How does a small protein grip a surface crowded with charges? This site, on a putative bacterial 4-hydroxy-4-methyl-2-oxoglutarate aldolase, is mostly helical, with a few hydrophobic side chains scattered among acidic and basic ones. A binder must cover the greasy spots while compensating the polar groups it takes away from water.

Target sequence: MSYDPAYLDRIAEHLYSSVLADILDDHGYRQQVLDHEVRPLYNGAKVAGRAATMLAVEVSKLPDNPYEQLMELLDGIVPGEVVVGAVQSRANAAIWGELLSTHTRAKGGRGVVLDGLSRDSWGIAEMKFPVFARGLSPADSKGRLEVIAIRGTIPVAGVSVSNGDLLLADEDGVVVVPRDVEDEVIRLAFEKVSGEDVMRDILRKGANLRAVFKEHGIL

Starting nanobody: EVQLVESGGGLVQAGGSLRLSCAASGFTISSYLTTWYRQAPGKEREWVAAIFSDGYTNYADSVKGRFTISRDNSKNTVYLQMNSLKPEDTAVYYCNVKVRRLGRLIGSYWGQGTQVTVSS

Folding the sequences together gives this model.
């Protein structure tokens, strides 16, 4: 399991969510794509990294020591990590914003993926820090949401995500790669993207789809 | 000005070896994905081997174990060492460099090609 920036940069630079999803499907992992409503906060946001997981729930009043788990997670961010949050509530409140993005980037965090809401989309877009969320709300989490567990395995937008799992998030969505198949999936993804120019060139010339599928077995 | 120049092609007997070179000028070749392609007369262009910016390599099944892609950063050059050559390897070999940013292809550059002919 590599947190090496060079490995993660190669993935983000050359791979994309669709190629990873296809290879995971071929390996029987057909539930590795987060719900399509999890979207980048600005055009062109893309990130690969290691999940640093957190789980939040709705609260009806301010706890005695608020933000305790959130602060512990974020102070403990290491280079290569992407914060992955699941908010187990439909409350109209943001769990994330620009100041947490500033802190996380300073710690070497690479981005954020939320099954939940964010705010400060303008500031996040200006700093070009990758954040993916279900939507936006200006309302703060104080007294509404609380992070109650960190660095475990959590359900995130229909996918089971364990701390340390590799993920890739781009304009099409978020794909999570299970640890036990990561090396093979990534190797095959690089093979596939290296050869894609041949198929693209064939199709650009107006080839018959039926003939292409018969010869190559793919589209 | 960006240029790629392939060299090292020629006529060789089956079982022989050749080393192709792709020399880059106007940019740093090690910053990008470099791919060798080949095209035999009357056939579609076929990818052969690739080397990524971090040195990761992969190969088409038809050349695995016989061809090796490598890079010399001091010479700004990518190589294709072709061993155990077969008549089926006869083709024009092209070097391509792709400039991608976060998965988006923003530039693609080709050399003029070098002919490889393998006689039986």
């Amino acid at each position: 399991m590599s947190y090496d920036p060079a490995y993660l940069d190669r993935i983000a630079e050359h791979l994309y969510s669709s190629v990873l999803a296809d290879i995971l499907d071929d390996h029987g992992y057909r539930q590795q794509v987060l719900d399509h409503e999890v979207r980048p906060l600005y055009n062109g946001a893309k990130v690969a990294g290691r999940a640093a997981t957190m789980l939040a729930v709705e609260v009806s009043k301010l706890p005695d020591n608020p933000y305790e788990q959130l602060m512990e997670l974020l102070d403990g961010i290491v280079p290569g990590e992407v914060v992955v949050g699941a908010v187990q509530s439909r409350a109209n409140a943001a769990i994330w914003g620009e100041l947490l993005s500033t802190h996380t980037r300073a710690k070497g965090g690479r981005g954020v993926v939320l099954d939940g809401l964010s705010r400060d989309s303008w500031g996040i877009a200006e700093m070009k820090f990758p954040v993916f969320a279900r939507g936006l709300s200006p309302a703060d989490s104080k007294g509404r949401l609380e992070v109650i567990a960190i660095r475990g395995t959590i359900p995130v937008a229909g996918v089971s995500v364990s701390n340390g799992d590799l993920l890739l998030a781009d304009e099409d969505g978020v794909v999570v790669v299970p640890r036990d198949v990561e090396d093979e999936v990534i190797r095959l993804a690089f093979e596939k993207v290296s050869g894609e120019d041949v198929m693209r060139d064939i199709l650009r010339k107006g080839a018959n789809l039926r003939a292409v599928f018969k010869e190559h077995g793919i589209l | 000005e960006v240029q790629l120049v392939e060299s090292g092609g020629g006529l060789v007997q089956a079982g022989g070896s050749l080393r192709l070179s792709c020399a880059a000028s106007g940019f740093t070749i090690s910053s990008y994905l470099t791919t060798w392609y080949r095209q035999a007369p009357g056939k579609e262009r076929e990818w052969v081997a690739a080397i990524f910016s971090d040195g990761y390599t992969n190969y088409a099944d038809s050349v695995k174990g016989r061809f090796t892609i490598s890079r010399d950063n001091s010479k700004n050059t990518v190589y294709l060492q072709m061993n155990s050559l077969k008549p089926e390897d006869t083709a024009v070999y092209y070097c391509n460099v792709k400039v991608r940013r976060l998965g988006r292809l923003i530039g693609s550059y080709w050399g003029q090609g070098t002919q490889v002919t393998v006689s039986s």

All structures and binding outcomes here come from computation, and none has been measured. Numbering runs sequentially along each chain, without an antibody scheme. Target residues are always marked as such, and all others belong to the nanobody. Each mutant is compared with its parent, the best design so far.

## Mutant 1

What happens when L33K in CDR1 joins R100Y, L102S and L105I in CDR3?

Predicted affinity is higher. K33 rests against target H14, which leucine only grazes. Y100 lies against target E13 and H14, replacing an arginine near target R200 and plausibly relieving repulsion. S102 loses leucine's packing and backbone hydrogen bond with target K46, though G103 gains such a bond, and position 105 makes no lasting contact. No swap can be credited alone, and all four pass into the new parent.

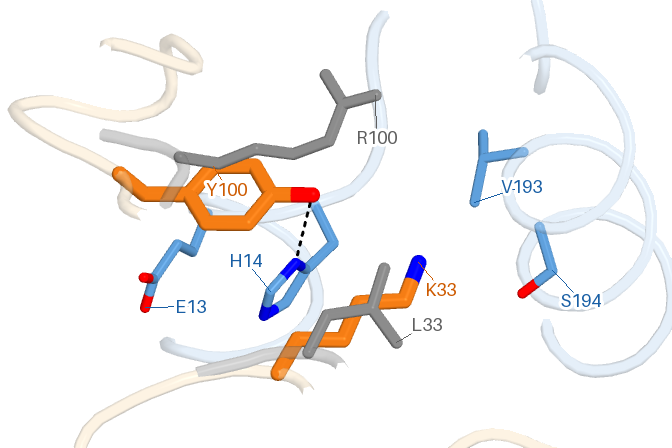
R100Y and L33K near target E13, H14 and S194, with old side chains gray, new ones orange and target residues blue. Only one of the repeated predictions is pictured each time, with dashes for its possible hydrogen bonds; some don't hold up in repeat predictions, and the text doesn't count them.

## Mutant 2

How do Y100F, S102G, I105L and I106L fare in CDR3?

They are predicted to be very harmful. No reliable complex emerges, so any cause is conjecture: the ring beside target E13 and H14 loses its hydroxyl, and glycine may loosen the loop.

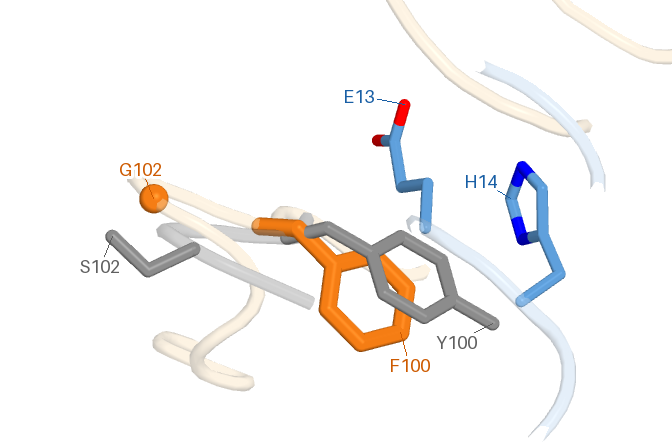
Y100F and S102G overlaid on the parent's pose near target E13 and H14.

## Mutant 3

What does the CDR3 swap K98M do alone?

Predicted affinity is far lower, and the binding geometry becomes uncertain. K98 forms a salt bridge with target D197 that neutral methionine cannot make, and this parent appears to depend on it.

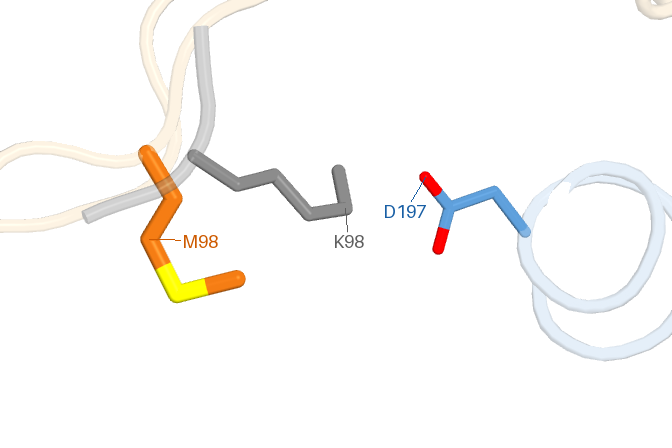
K98M overlaid on the parent's pose beside target D197.

## Mutant 4

What follows from N58M in CDR2 with Y100F, S102G and I106L?

The set is expected to reduce affinity. M58 presses against target F190 and E191, which asparagine only brushes, and F100 retains tyrosine's packing. Neither G102 nor L106 holds a contact. Elsewhere, Y37, W47 and Y56 lose packing against target D197, G195 and F190 respectively, which may outweigh the local gain.

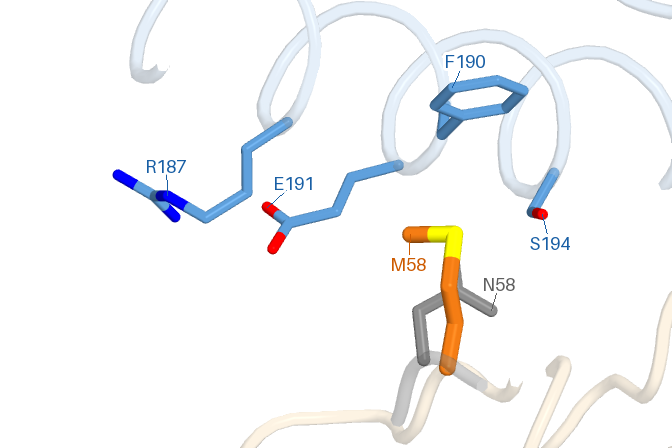
N58M among target R187, F190, E191 and S194.

## Mutant 5

How does K33L combine with V99P, S102L and G107E in CDR3?

Predicted affinity falls sharply, leaving no dependable pose. The lysine lying against target H14 is gone, and proline could distort CDR3, but the effects cannot be separated.

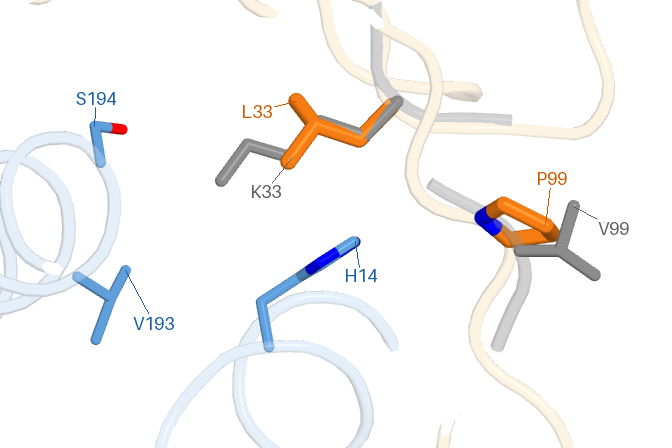
K33L and V99P overlaid on the parent's pose near target H14, V193 and S194.

## Mutant 6

What about A50Y, Y56K and Y59F in CDR2, together with Y100R?

This mutant is expected to reduce affinity greatly, and it cannot be placed with confidence. Two packing rings become cations, position 56 beside target R10 and position 100 where arginine earlier sits near target R200. Repulsion is plausible, as is crowding by Y50 near target S194.

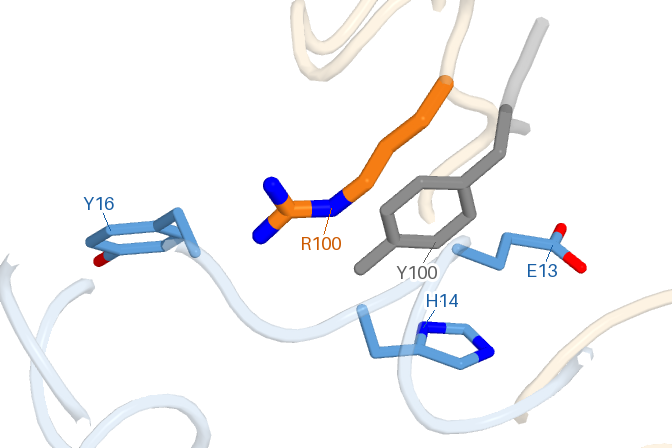
Y100R overlaid on the parent's pose near target E13, H14 and Y16.

## Mutant 7

What is the effect of F52L, Y56H and N58Y in CDR2, plus Y100F?

Predicted affinity is much lower, with no trustworthy complex. In the parent, F52 and Y56 both cover target R10 and F190, and F52 also reaches target H14. Smaller side chains may cover this patch poorly.

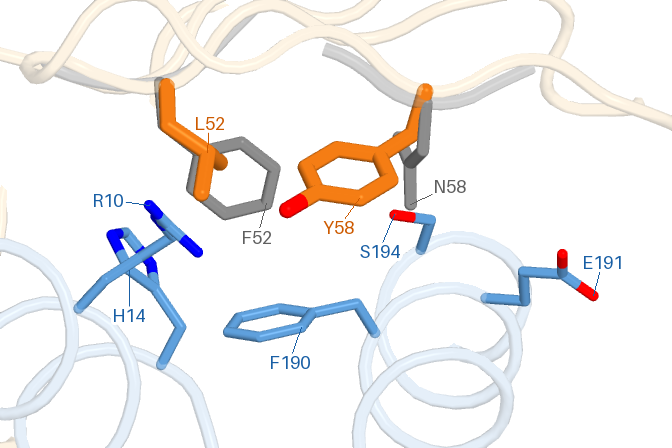
N58Y and F52L overlaid on the parent's pose near target R10, H14, F190 and E191.

## Mutant 8

What does Y56I do by itself?

It is predicted to be very harmful, and no convincing pose remains. Tyrosine offers a flat face to target R10 and F190, and both arginine and phenylalanine associate well with aromatic rings. Hydrophobicity alone seems insufficient.

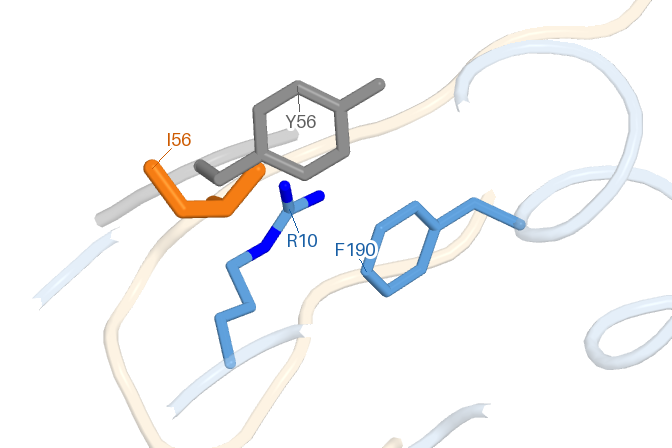
Y56I beside target R10 and F190.

## Mutant 9

And Y56V?

Predicted affinity is again far lower, with the pose unresolved. Valine is branched like isoleucine and shorter still, so it probably cannot span target R10 and F190 as tyrosine does.

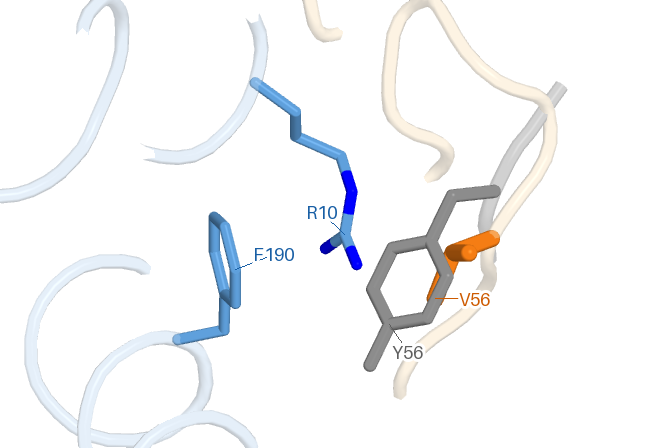
Y56V beside target R10 and F190.

## Mutant 10

How do K33F, F52S, Y56F and the CDR3 swap N96D act together?

They are expected to reduce affinity severely, and no clear binding mode emerges. Serine removes the ring that meets target R10, H14 and F190, while D96 brings an acid near target D197. Either could hurt, so this says little about the hydroxyl of Y56.

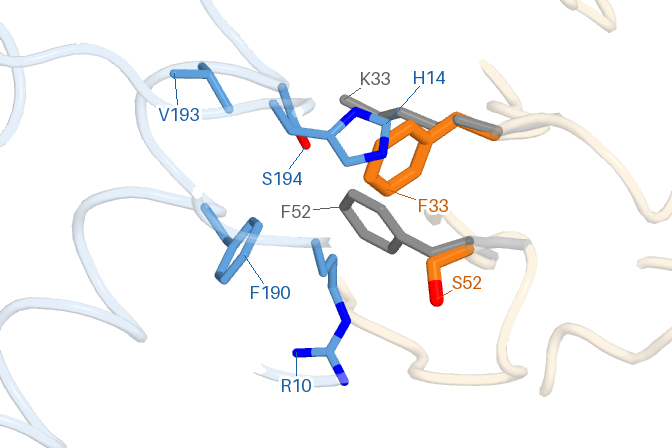
K33F and F52S overlaid on the parent's pose near target R10, H14, F190 and S194.

## Mutant 11

What happens with G107E alone?

The swap is predicted to be helpful and enters the parent. The contacts do not explain why: neither residue steadily touches the target, and hydrogen bonds from Y37 to target S194 and from G103 to target K46 disappear. Its presence in mutant 5 shows that a losing group can hide a useful swap.

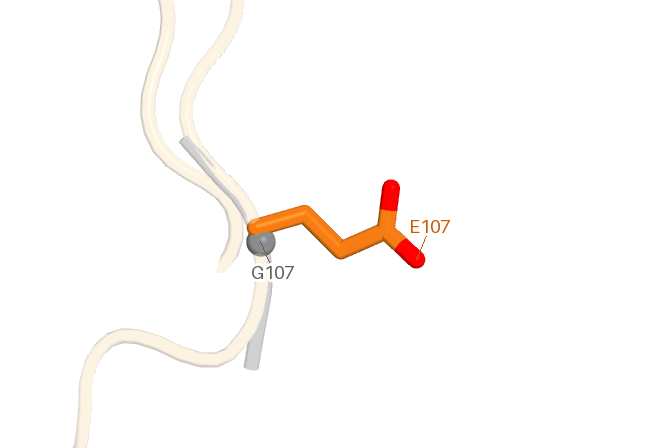
G107E, with no target residue close enough to draw.

## Mutant 12

What comes of N58I with V99R, S102D and I106V in CDR3?

Predicted affinity is higher, and all four are carried forward. Position 58 exchanges hydrogen bonds to target S194 and the target F190 backbone for packing against target F190 and E191. Meanwhile, K33 gains a hydrogen bond to target S194, perhaps compensating. D102 only skims target K46, although their charges are complementary, and positions 99 and 106 make no persistent contact. Individual contributions remain unknown.

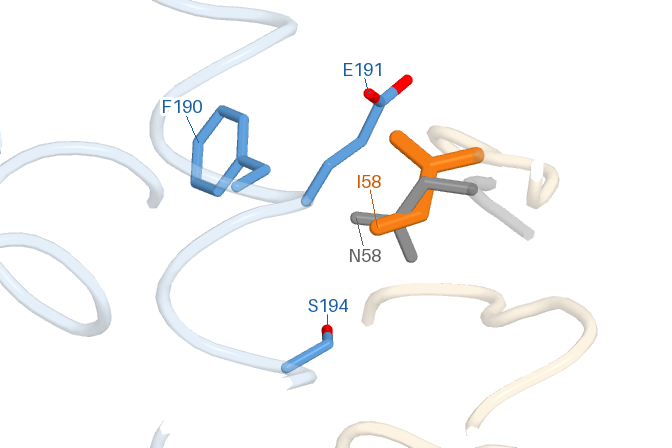
N58I beside target F190, E191 and S194.

## Mutant 13

What does K98M do in this parent?

Here it is expected to enhance affinity, and it is kept. Methionine gives up the salt bridge but lies against both target D197 and D201. Y100 gains packing against target D197, while in the framework E44 meets target I218 and Y37 regains its hydrogen bond to the target S194 backbone. The contrast with mutant 3 suggests that the intervening swaps let the interface settle without lysine's charge.

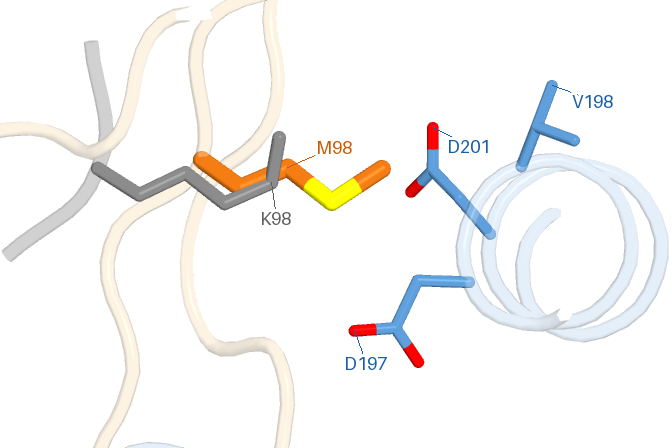
K98M beside target D197, V198 and D201.

## Mutant 14

How does CDR3 respond to Y100D, G103V, R104W and S108T?

The combination is predicted to be very harmful and yields no reliable structure. D100 would put an acid by target E13 and D197, and W104 cannot keep arginine's salt bridge to target E171. Valine may also disturb the backbone hydrogen bond between G103 and target E13.

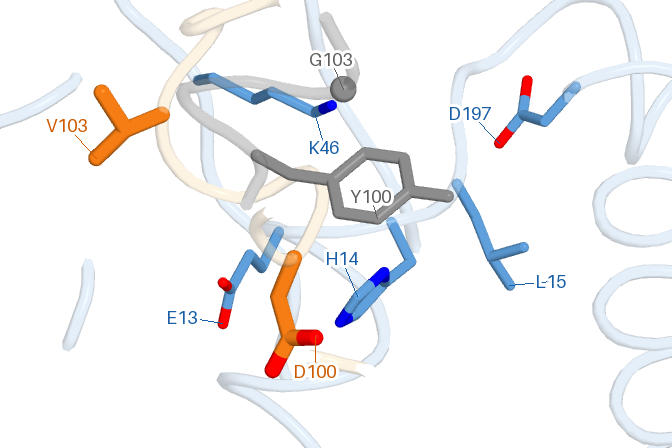
G103V and Y100D overlaid on the parent's pose near target E13, H14, K46 and D197.

## Mutant 15

What results from K33L, D54W, D102Q and E107W, spread over all three CDRs?

Predicted affinity drops steeply, and the placement is uncertain. L33 cannot supply lysine's hydrogen bond to target S194, and W54 forfeits a salt bridge to target R10. Q102 also removes a negative charge that now rests against target K46. Any of these losses could contribute.

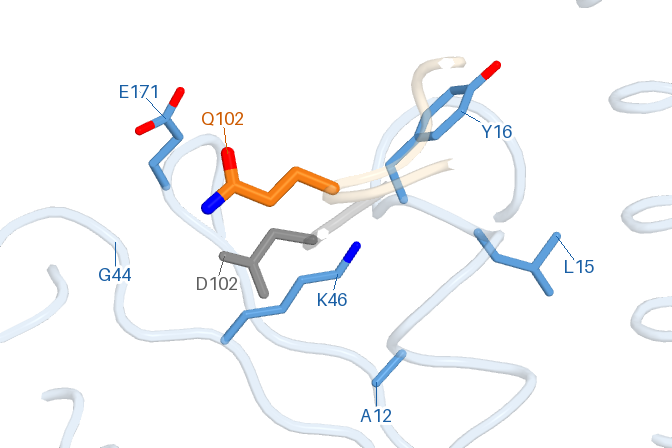
D102Q overlaid on the parent's pose near target Y16, G44 and K46.

## Mutant 16

What do Y56Q, I105D, V106D and S108K do together?

They are expected to reduce affinity greatly, with no credible pose. Besides losing the Y56 ring, the mutant replaces an isoleucine now nestled among target D197, R200, D201 and R204 with a charge that may be costly to bury. It also loses the serine that hydrogen bonds to target D201.

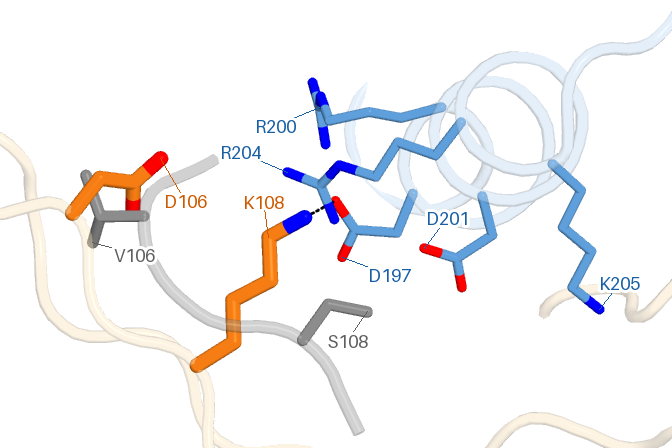
S108K and V106D near target D197, R200, D201, R204 and K205.

## Mutant 17

How does S108R, late in CDR3, fare alone?

Predicted affinity is lower. Serine hydrogen bonds to target D201 and, through its backbone, to target K205. Arginine instead sits near the like charge of target R204, which probably repels it. E44 shifts from target I218 to target I202, M98 loses its contact with target D201, and Y37 loses its bond to target S194.

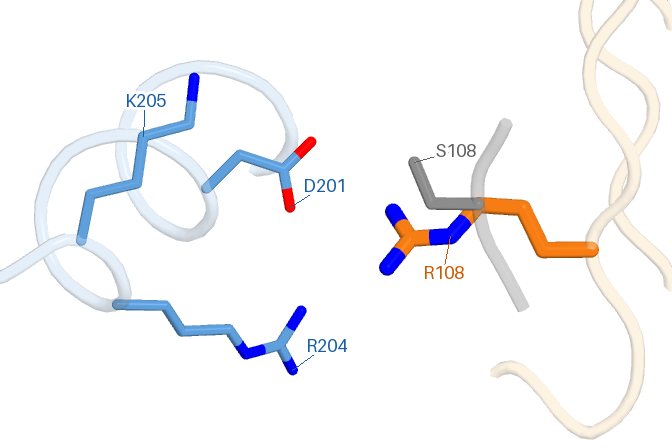
S108R beside target D201, R204 and K205.

## What the target wants

Mutant 13 is the best design overall, with far higher predicted affinity than the start. It carries L33K, N58I, K98M, V99R, R100Y, L102D, L105I, I106V and G107E.

Final sequence: EVQLVESGGGLVQAGGSLRLSCAASGFTISSYKTTWYRQAPGKEREWVAAIFSDGYTIYADSVKGRFTISRDNSKNTVYLQMNSLKPEDTAVYYCNVMRYRDGRIVESYWGQGTQVTVSS

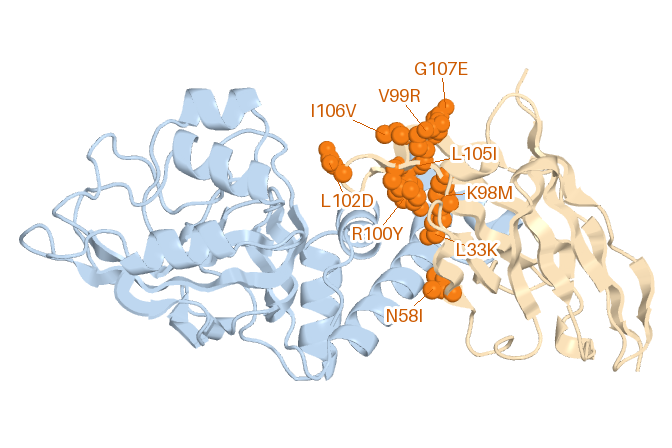
The final complex, with the target pale blue, the binder pale orange and side chains that differ from the start as orange spheres.

The predictions favor aromatic cover over target R10 and F190. The evidence is clearest for Y56, while F52, the hydrophobic I58 and the salt-bridging D54 are supported by contacts and grouped swaps. Similarly indirect evidence favors K33 by target H14 and S194, and Y100 across target E13, H14 and D197.

Elsewhere in CDR3, the favored design pairs D102 with target K46 and R104 with target E171, keeps glycine at 103, and sets nonpolar I105 and small, polar S108 against the helix bearing target D201. Methionine is preferred at 98 only in the later background, and E107 helps for no evident reason. Framework residues Y37, W47 and W110 add aromatic packing, though no swap tests them.

The predictions argue against branched aliphatic residues at 56 and arginine at 108 and, less directly, against a charge at 100 or 105. They also favor retesting a rejected swap once the parent has changed.